Biochemist: The target is an SCP2 domain-containing protein from Euteleostomi.

Target sequence: MRRSAAGHRRSDSLGAGRDDAVRSQTGGLQSDLVFAEIGRRIRDAGQELVKKVNAVFGWEISRDGRTVREWTMDLKTGGGSLRSGASKADVIFTVSDEDFMEVVKGKLNPQKAFFSGKLKVRGNIMLSQKLEAVLKDYAKL

Starting binder: SNKEKKKQLLLVIGVMYLVILLVKLFRIEREEKKGGKKARKKIKKILKEFEKDYEEAKKEVKQQ

This is the structural model for those sequences.
Amino acid sequence: MRRSAAGHRRSDSLGAGRDDAVRSQTGGLQSDLVFAEIGRRIRDAGQELVKKVNAVFGWEISRDGRTVREWTMDLKTGGGSLRSGASKADVIFTVSDEDFMEVVKGKLNPQKAFFSGKLKVRGNIMLSQKLEAVLKDYAKL
Amino acid sequence: SNKEKKKQLLLVIGVMYLVILLVKLFRIEREEKKGGKKARKKIKKILKEFEKDYEEAKKEVKQQ
Repeated sequence: MRRSAAGHRRSDSLGAGRDDAVRSQTGGLQSDLVFAEIGRRIRDAGQELVKKVNAVFGWEISRDGRTVREWTMDLKTGGGSLRSGASKADVIFTVSDEDFMEVVKGKLNPQKAFFSGKLKVRGNIMLSQKLEAVLKDYAKL
Repeated sequence: SNKEKKKQLLLVIGVMYLVILLVKLFRIEREEKKGGKKARKKIKKILKEFEKDYEEAKKEVKQQ
């Protein structure tokens, strides 16, 4: 009987120091919360986003120069999705967890992040025109 | 090349401001009582900054 296995997920495990150590080693990136929010927004408005954007964006989030998270922001198929892991993408961004958060918080300008090498991009760069059109449509609201 | 760098920059600006909108708009919509007015103000500010950055980047491309 595996009765004690259920206990490891109770509030005791939330307060245990061992859980804190595991969380700091394997997860708990600040950007994880941002990608969760992106996923929620796609669930709410993904069909419109898919029609307007029609592209797949990959994200490689790094720490200490090593990729520790991969995300796929699919705004091309179905009603869109945000998934953990790498998949085929039209454009891939590479950025550290810290720098990504600085951009999202408005403390680091995207242009400065790009020219300083903090934010890198590869893939179909012709999509820039489509993104301009999408954002200008939002400006009309 | 310089042309590729400029297109990469324009793409970075576009996608990162899209991300910022998705993140900020979702948080604002969770505040039911203020969602329409406060959300619009923050969206307008974000899009004004997008337009400034994007037009500056386009200007650098034209001069090349």

Structural biologist: All structures and outcomes here are computed predictions about the interface, not measurements.

Biochemist: What does V15D do in the binder's first helix?

Structural biologist: Val15 sits against the target's Phe57, Trp59, Phe93 and Leu131. With aspartate, computed binding goes down. The binder shifts, and Asp15 hydrogen-bonds to the target backbone from Met126 to Ser128. The hydrophobic pocket probably cannot accommodate a charge. The starting design remains the template, the best so far, on which each candidate is built.

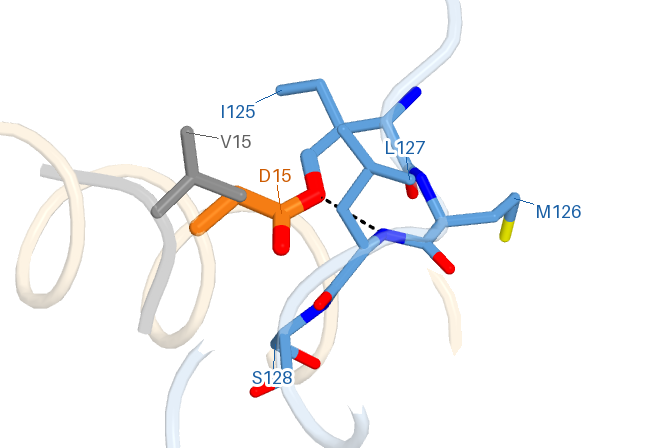
V15D near target Ile125 to Ser128, with the old binder overlaid on the new pose, the old side chain gray, the new orange and target residues blue. In every panel, a dashed line is a polar contact in that particular model; a bond that most other predictions lack is treated as absent in the text.

Biochemist: And V19L, one turn along?

Structural biologist: Val19 touches the target's Ile38 and Trp59. Predicted affinity holds steady. Leucine also reaches Met73 and Phe100, so there seems to be spare room, but the template keeps valine.

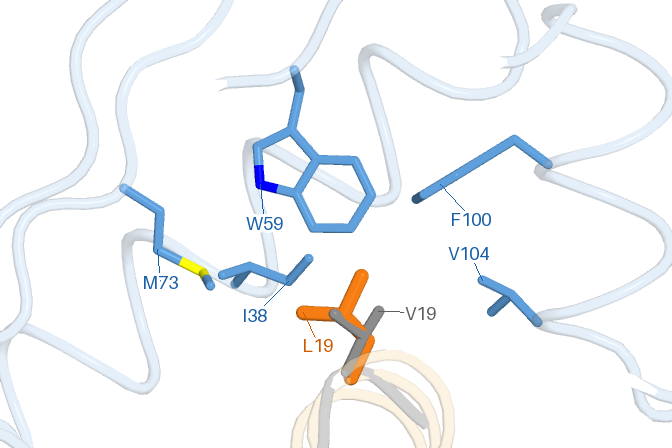
V19L with target Ile38, Trp59, Met73 and Phe100.

Biochemist: What about R40L in the second helix?

Structural biologist: The binder's Arg40 only grazes the target's Leu141. Computed binding is essentially unchanged, and leucine makes equally little contact. The substitution is set aside.

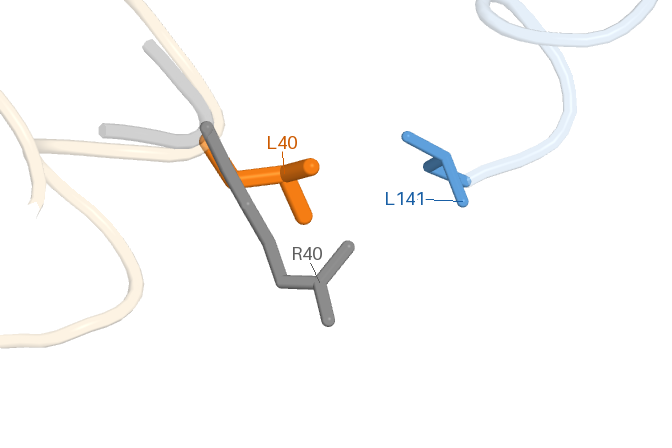
R40L beside target Leu141.

Biochemist: Suppose that position stays polar, with R40Q?

Structural biologist: Replacing the same glancing arginine again leaves predicted affinity level. Glutamine has no consistent target partner, which suggests this position contributes little. Arginine stays.

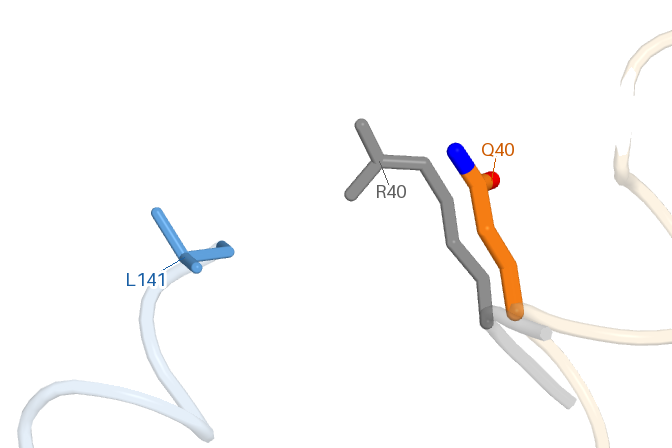
R40Q beside target Leu141.

Biochemist: How does E60Q fare?

Structural biologist: Glu60, late in the second helix, brushes the target's Gln111 and Phe115. Computed binding hardly moves. Glutamine brushes the same pair, so the charge appears dispensable, and the template is unaltered.

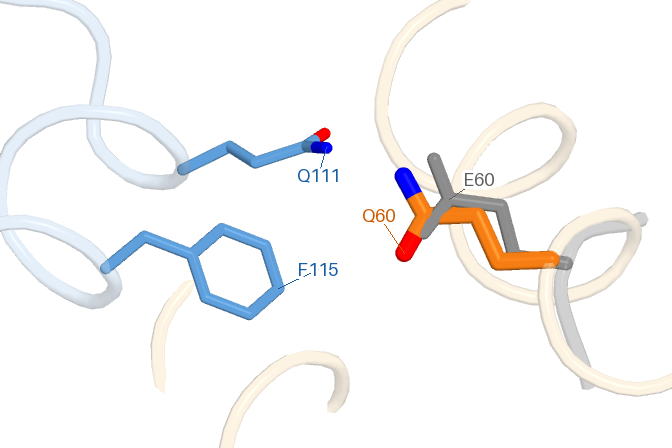
E60Q with target Gln111 and Phe115.

Biochemist: Back in the first helix, what happens with L11T?

Structural biologist: Leu11 nestles among the target's Val91, Ile125, Leu127 and Ser128. This candidate is expected to bind about as well as the template. Threonine gives up that packing but hydrogen-bonds to the Ile125 backbone, which may compensate. Leucine is retained.

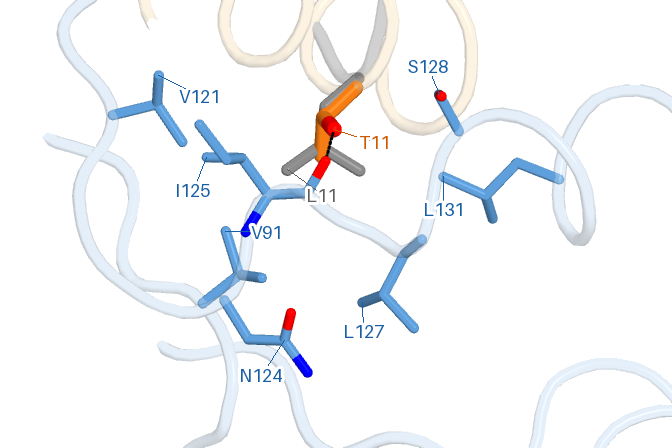
L11T with target Val91, Ile125, Leu127 and Ser128.

Biochemist: F26E swaps a ring for an acid. What follows?

Structural biologist: Phe26, toward the end of the first helix, lies on the target's Glu37 and Arg40. The substitution is expected to enhance affinity. Glutamate keeps both contacts, adds Arg41 and forms a salt bridge with the target's Arg40. That pairing probably outweighs repulsion from nearby Asp44. This candidate becomes the template.

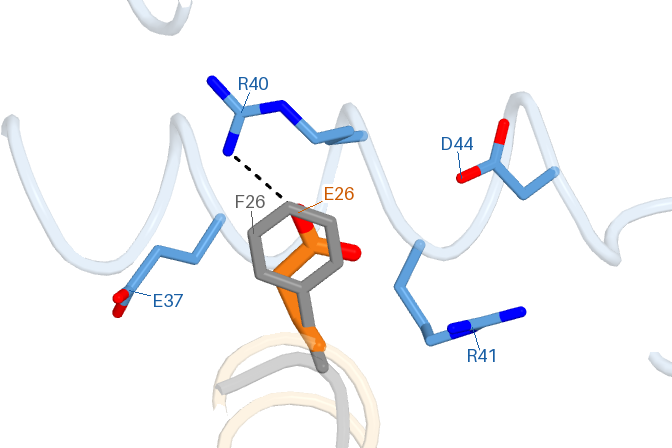
F26E with target Glu37, Arg40, Arg41 and Asp44.

Biochemist: And F50N in the second helix?

Structural biologist: Phe50 rests on the target's Leu135. With asparagine, computed binding goes up sharply. Asn50 scarcely reaches Leu135, but its neighbours rearrange: the binder's Tyr54 now meets Leu135, Glu51 meets Ala139, and Leu47 trades those two partners for Leu141. The binder's Asp53 loses its hydrogen bond to Asn109. Removing the ring may let the helix settle better, though the contacts don't establish that. The template now carries F26E and F50N.

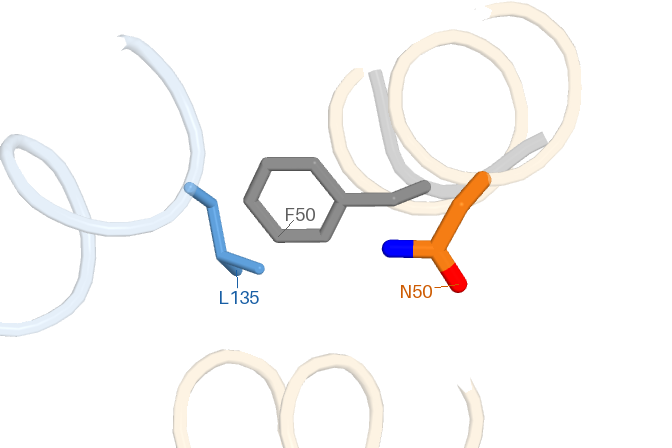
F50N beside target Leu135, with the old binder overlaid on the new pose.

Biochemist: What does Y17M do?

Structural biologist: Tyr17, midway along the first helix, leans on the target's Pro110. Methionine is expected to reduce affinity greatly. It leaves Pro110 and only skims Leu135, while the binder's Val23 and Leu25 lose contact with Ile38 and Arg41. Aromatic rings pack well against proline, so tyrosine may steady the whole helix. It stays.

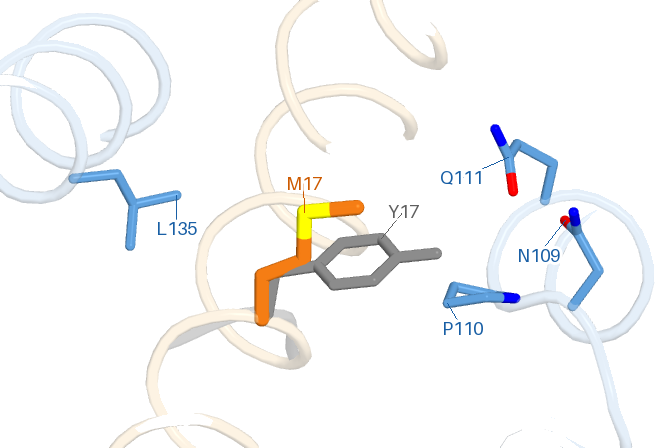
Y17M with target Pro110 and Leu135.

Biochemist: How about K5R, near the binder's N-terminus?

Structural biologist: In the current template, Lys5 makes only faint contact with the target's Phe114. Predicted affinity is much the same. Arginine lies more fully against the ring, apparently to little benefit, and is not adopted.

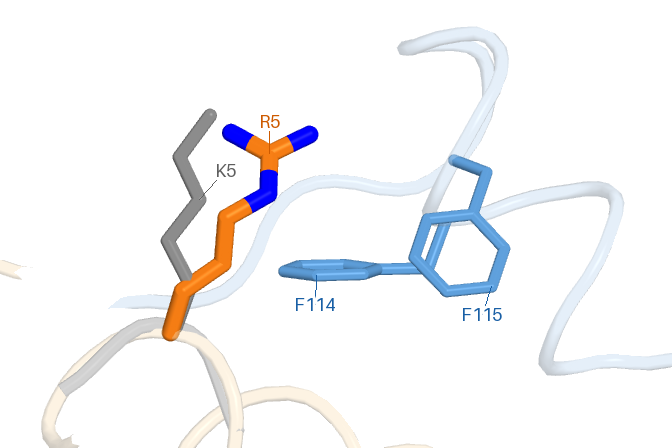
K5R with target Phe114 and Phe115.

Biochemist: And trimming a side chain with E60A?

Structural biologist: The binder's Glu60 now contacts and hydrogen-bonds to the target's Gln111. Computed binding shows no real change. Alanine loses the bond and most of the contact, so this peripheral link seems optional. The template stands.

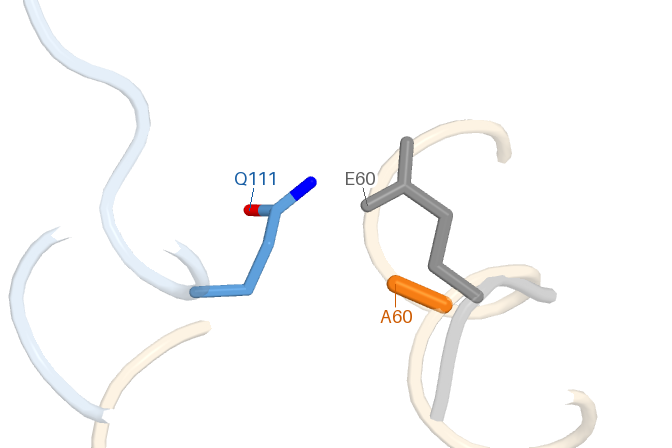
E60A beside target Gln111.

Biochemist: G14L adds a side chain in the first helix. What is the effect?

Structural biologist: Gly14 is just within reach of the target's Leu131 and Leu135. Computed binding goes down steeply. Leucine contacts both, plus Ser128 and Glu132, but the binder's Tyr17, Leu18 and Val23 lose their hold on Pro110, Leu131 and Ile38. The added bulk probably wedges the helix out of position, so glycine is kept.

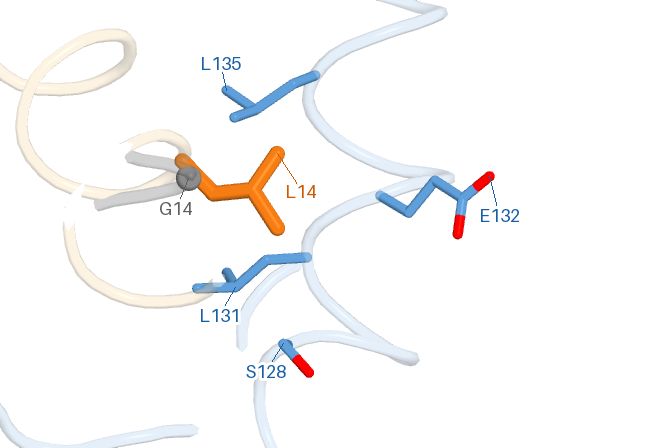
G14L with target Ser128, Leu131, Glu132 and Leu135.

Biochemist: What about I13Y next door?

Structural biologist: Ile13 touches the target's Gln111. A large drop in affinity is predicted. Tyrosine hydrogen-bonds to Gln111 and reaches Pro110, while the binder's Val12 and Met16 both lose Pro110. The ring seems to displace more useful packing than it supplies. Isoleucine remains.

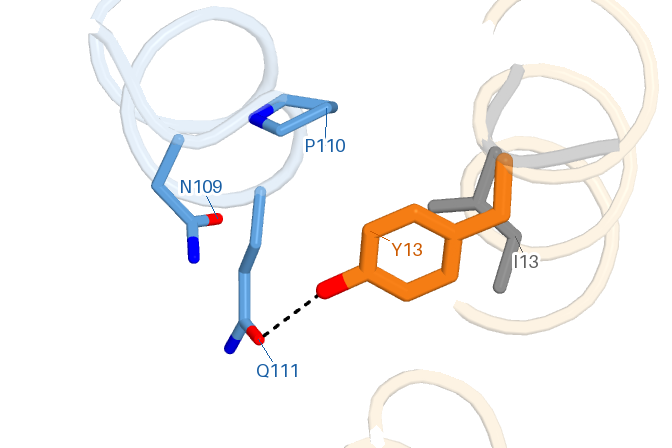
I13Y with target Pro110 and Gln111.

Biochemist: How does L25E turn out?

Structural biologist: Leu25, in the first helix, lies along the target's Arg41. Glutamate is expected to reduce affinity substantially. It forms a salt bridge with Arg41, but the binder's Glu26 loses packing against Arg40, Val12 against Pro110, and Leu47 against Leu141. Another acid beside the binder's Glu26 and Glu29 may concentrate too much negative charge. The template keeps leucine.

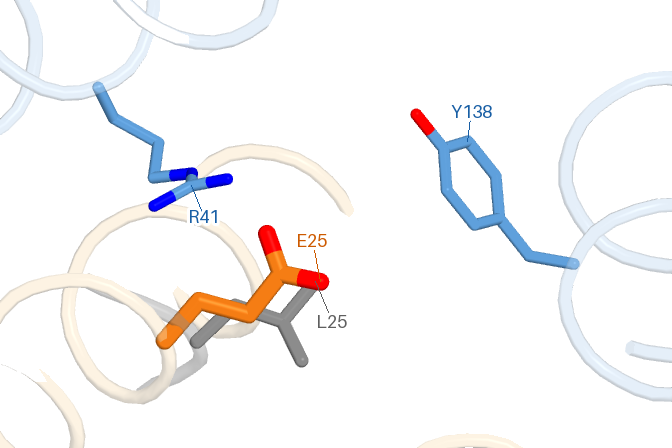
L25E with target Arg41 and Tyr138.

Biochemist: What if position 15 takes a large ring, with V15W?

Structural biologist: Val15 still occupies the pocket of Phe57, Trp59, Phe93 and Leu131. Computed binding stays about level. Tryptophan keeps those target partners and adds Met73 and Leu75, while the binder's Met16 loses Phe100. Taken with the aspartate result, this suggests hydrophobic character matters here more than size. Valine is retained.

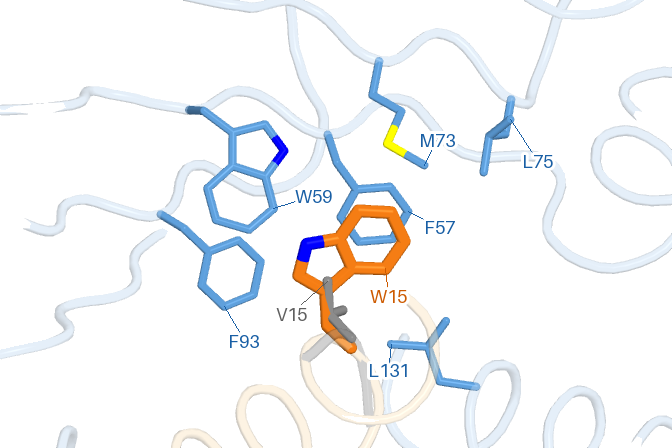
V15W with target Phe57, Trp59, Met73, Leu75, Phe93 and Leu131.

Biochemist: And E26H?

Structural biologist: The binder's Glu26 contacts the target's Glu37, Arg40 and Arg41, with a salt bridge to Arg40. With histidine, computed binding goes down. Like the original phenylalanine, it touches Glu37 and Arg40 without a salt bridge, supporting the idea that negative charge is what helps. Glutamate stays.

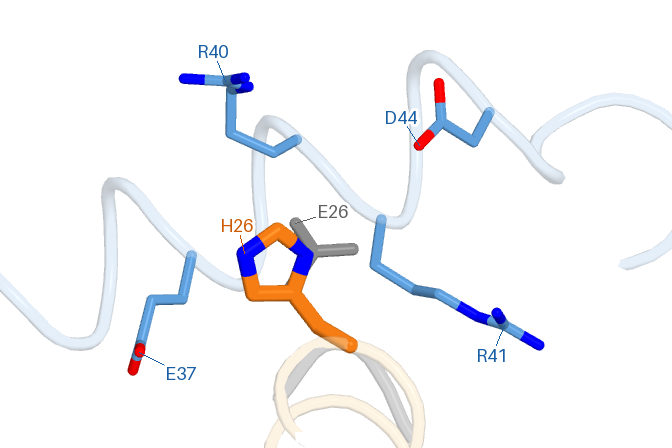
E26H with target Glu37, Arg40, Arg41 and Asp44.

Biochemist: What does E51H do in the second helix?

Structural biologist: Glu51 sits against the target's Ala139. No appreciable change in affinity is expected. Histidine makes the same contact, which apparently needs no particular charge, and the template is left as it is.

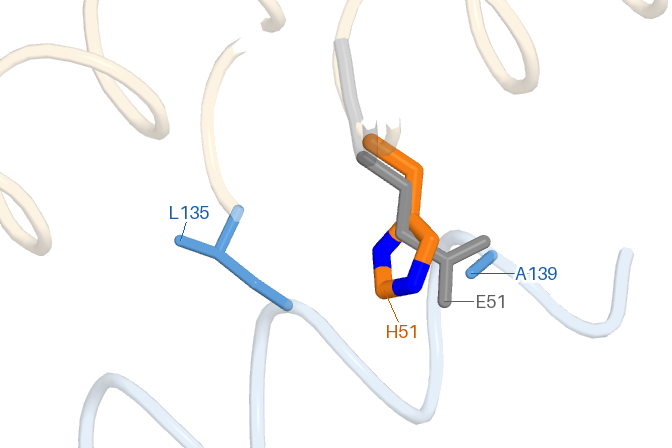
E51H with target Leu135 and Ala139.

Biochemist: Which design is best overall?

Structural biologist: The one with F26E and F50N. Its computed binding is far stronger than the starting design's, and its interface is predicted with confidence.

Final binder: SNKEKKKQLLLVIGVMYLVILLVKLERIEREEKKGGKKARKKIKKILKENEKDYEEAKKEVKQQ

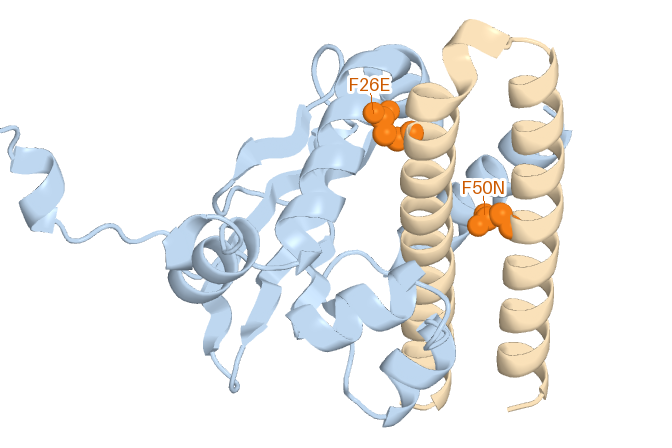
The final complex, with the target pale blue, the binder pale orange and the substituted side chains as orange spheres.

Biochemist: So what does this target want from a binder?

Structural biologist: The predictions favor a first helix that lays hydrophobic side chains, notably Val12, Val15, Met16 and Val19, into the target's groove around Trp59, Phe93, Pro110 and Phe114. Positions 15 and 19 tolerate larger nonpolar residues without gain, and position 11 accepts threonine. Nearby, the predictions prefer isoleucine at 13, glycine at 14 and tyrosine at 17 against Pro110.

At the charged end of the site, they favor leucine at 25 along the target's Arg41 and glutamate at 26 paired with its Arg40. In the second helix, they prefer small, polar asparagine to phenylalanine at 50, with the binder's Tyr54 covering Leu135. Binder positions 5, 40, 51 and 60 seem indifferent to the substitutions tried.

The predictions argue against an acid at 15 or 25, extra bulk at 13 or 14, and losing the ring at 17. A new hydrogen bond or salt bridge is no guarantee of higher predicted affinity when the surrounding packing suffers.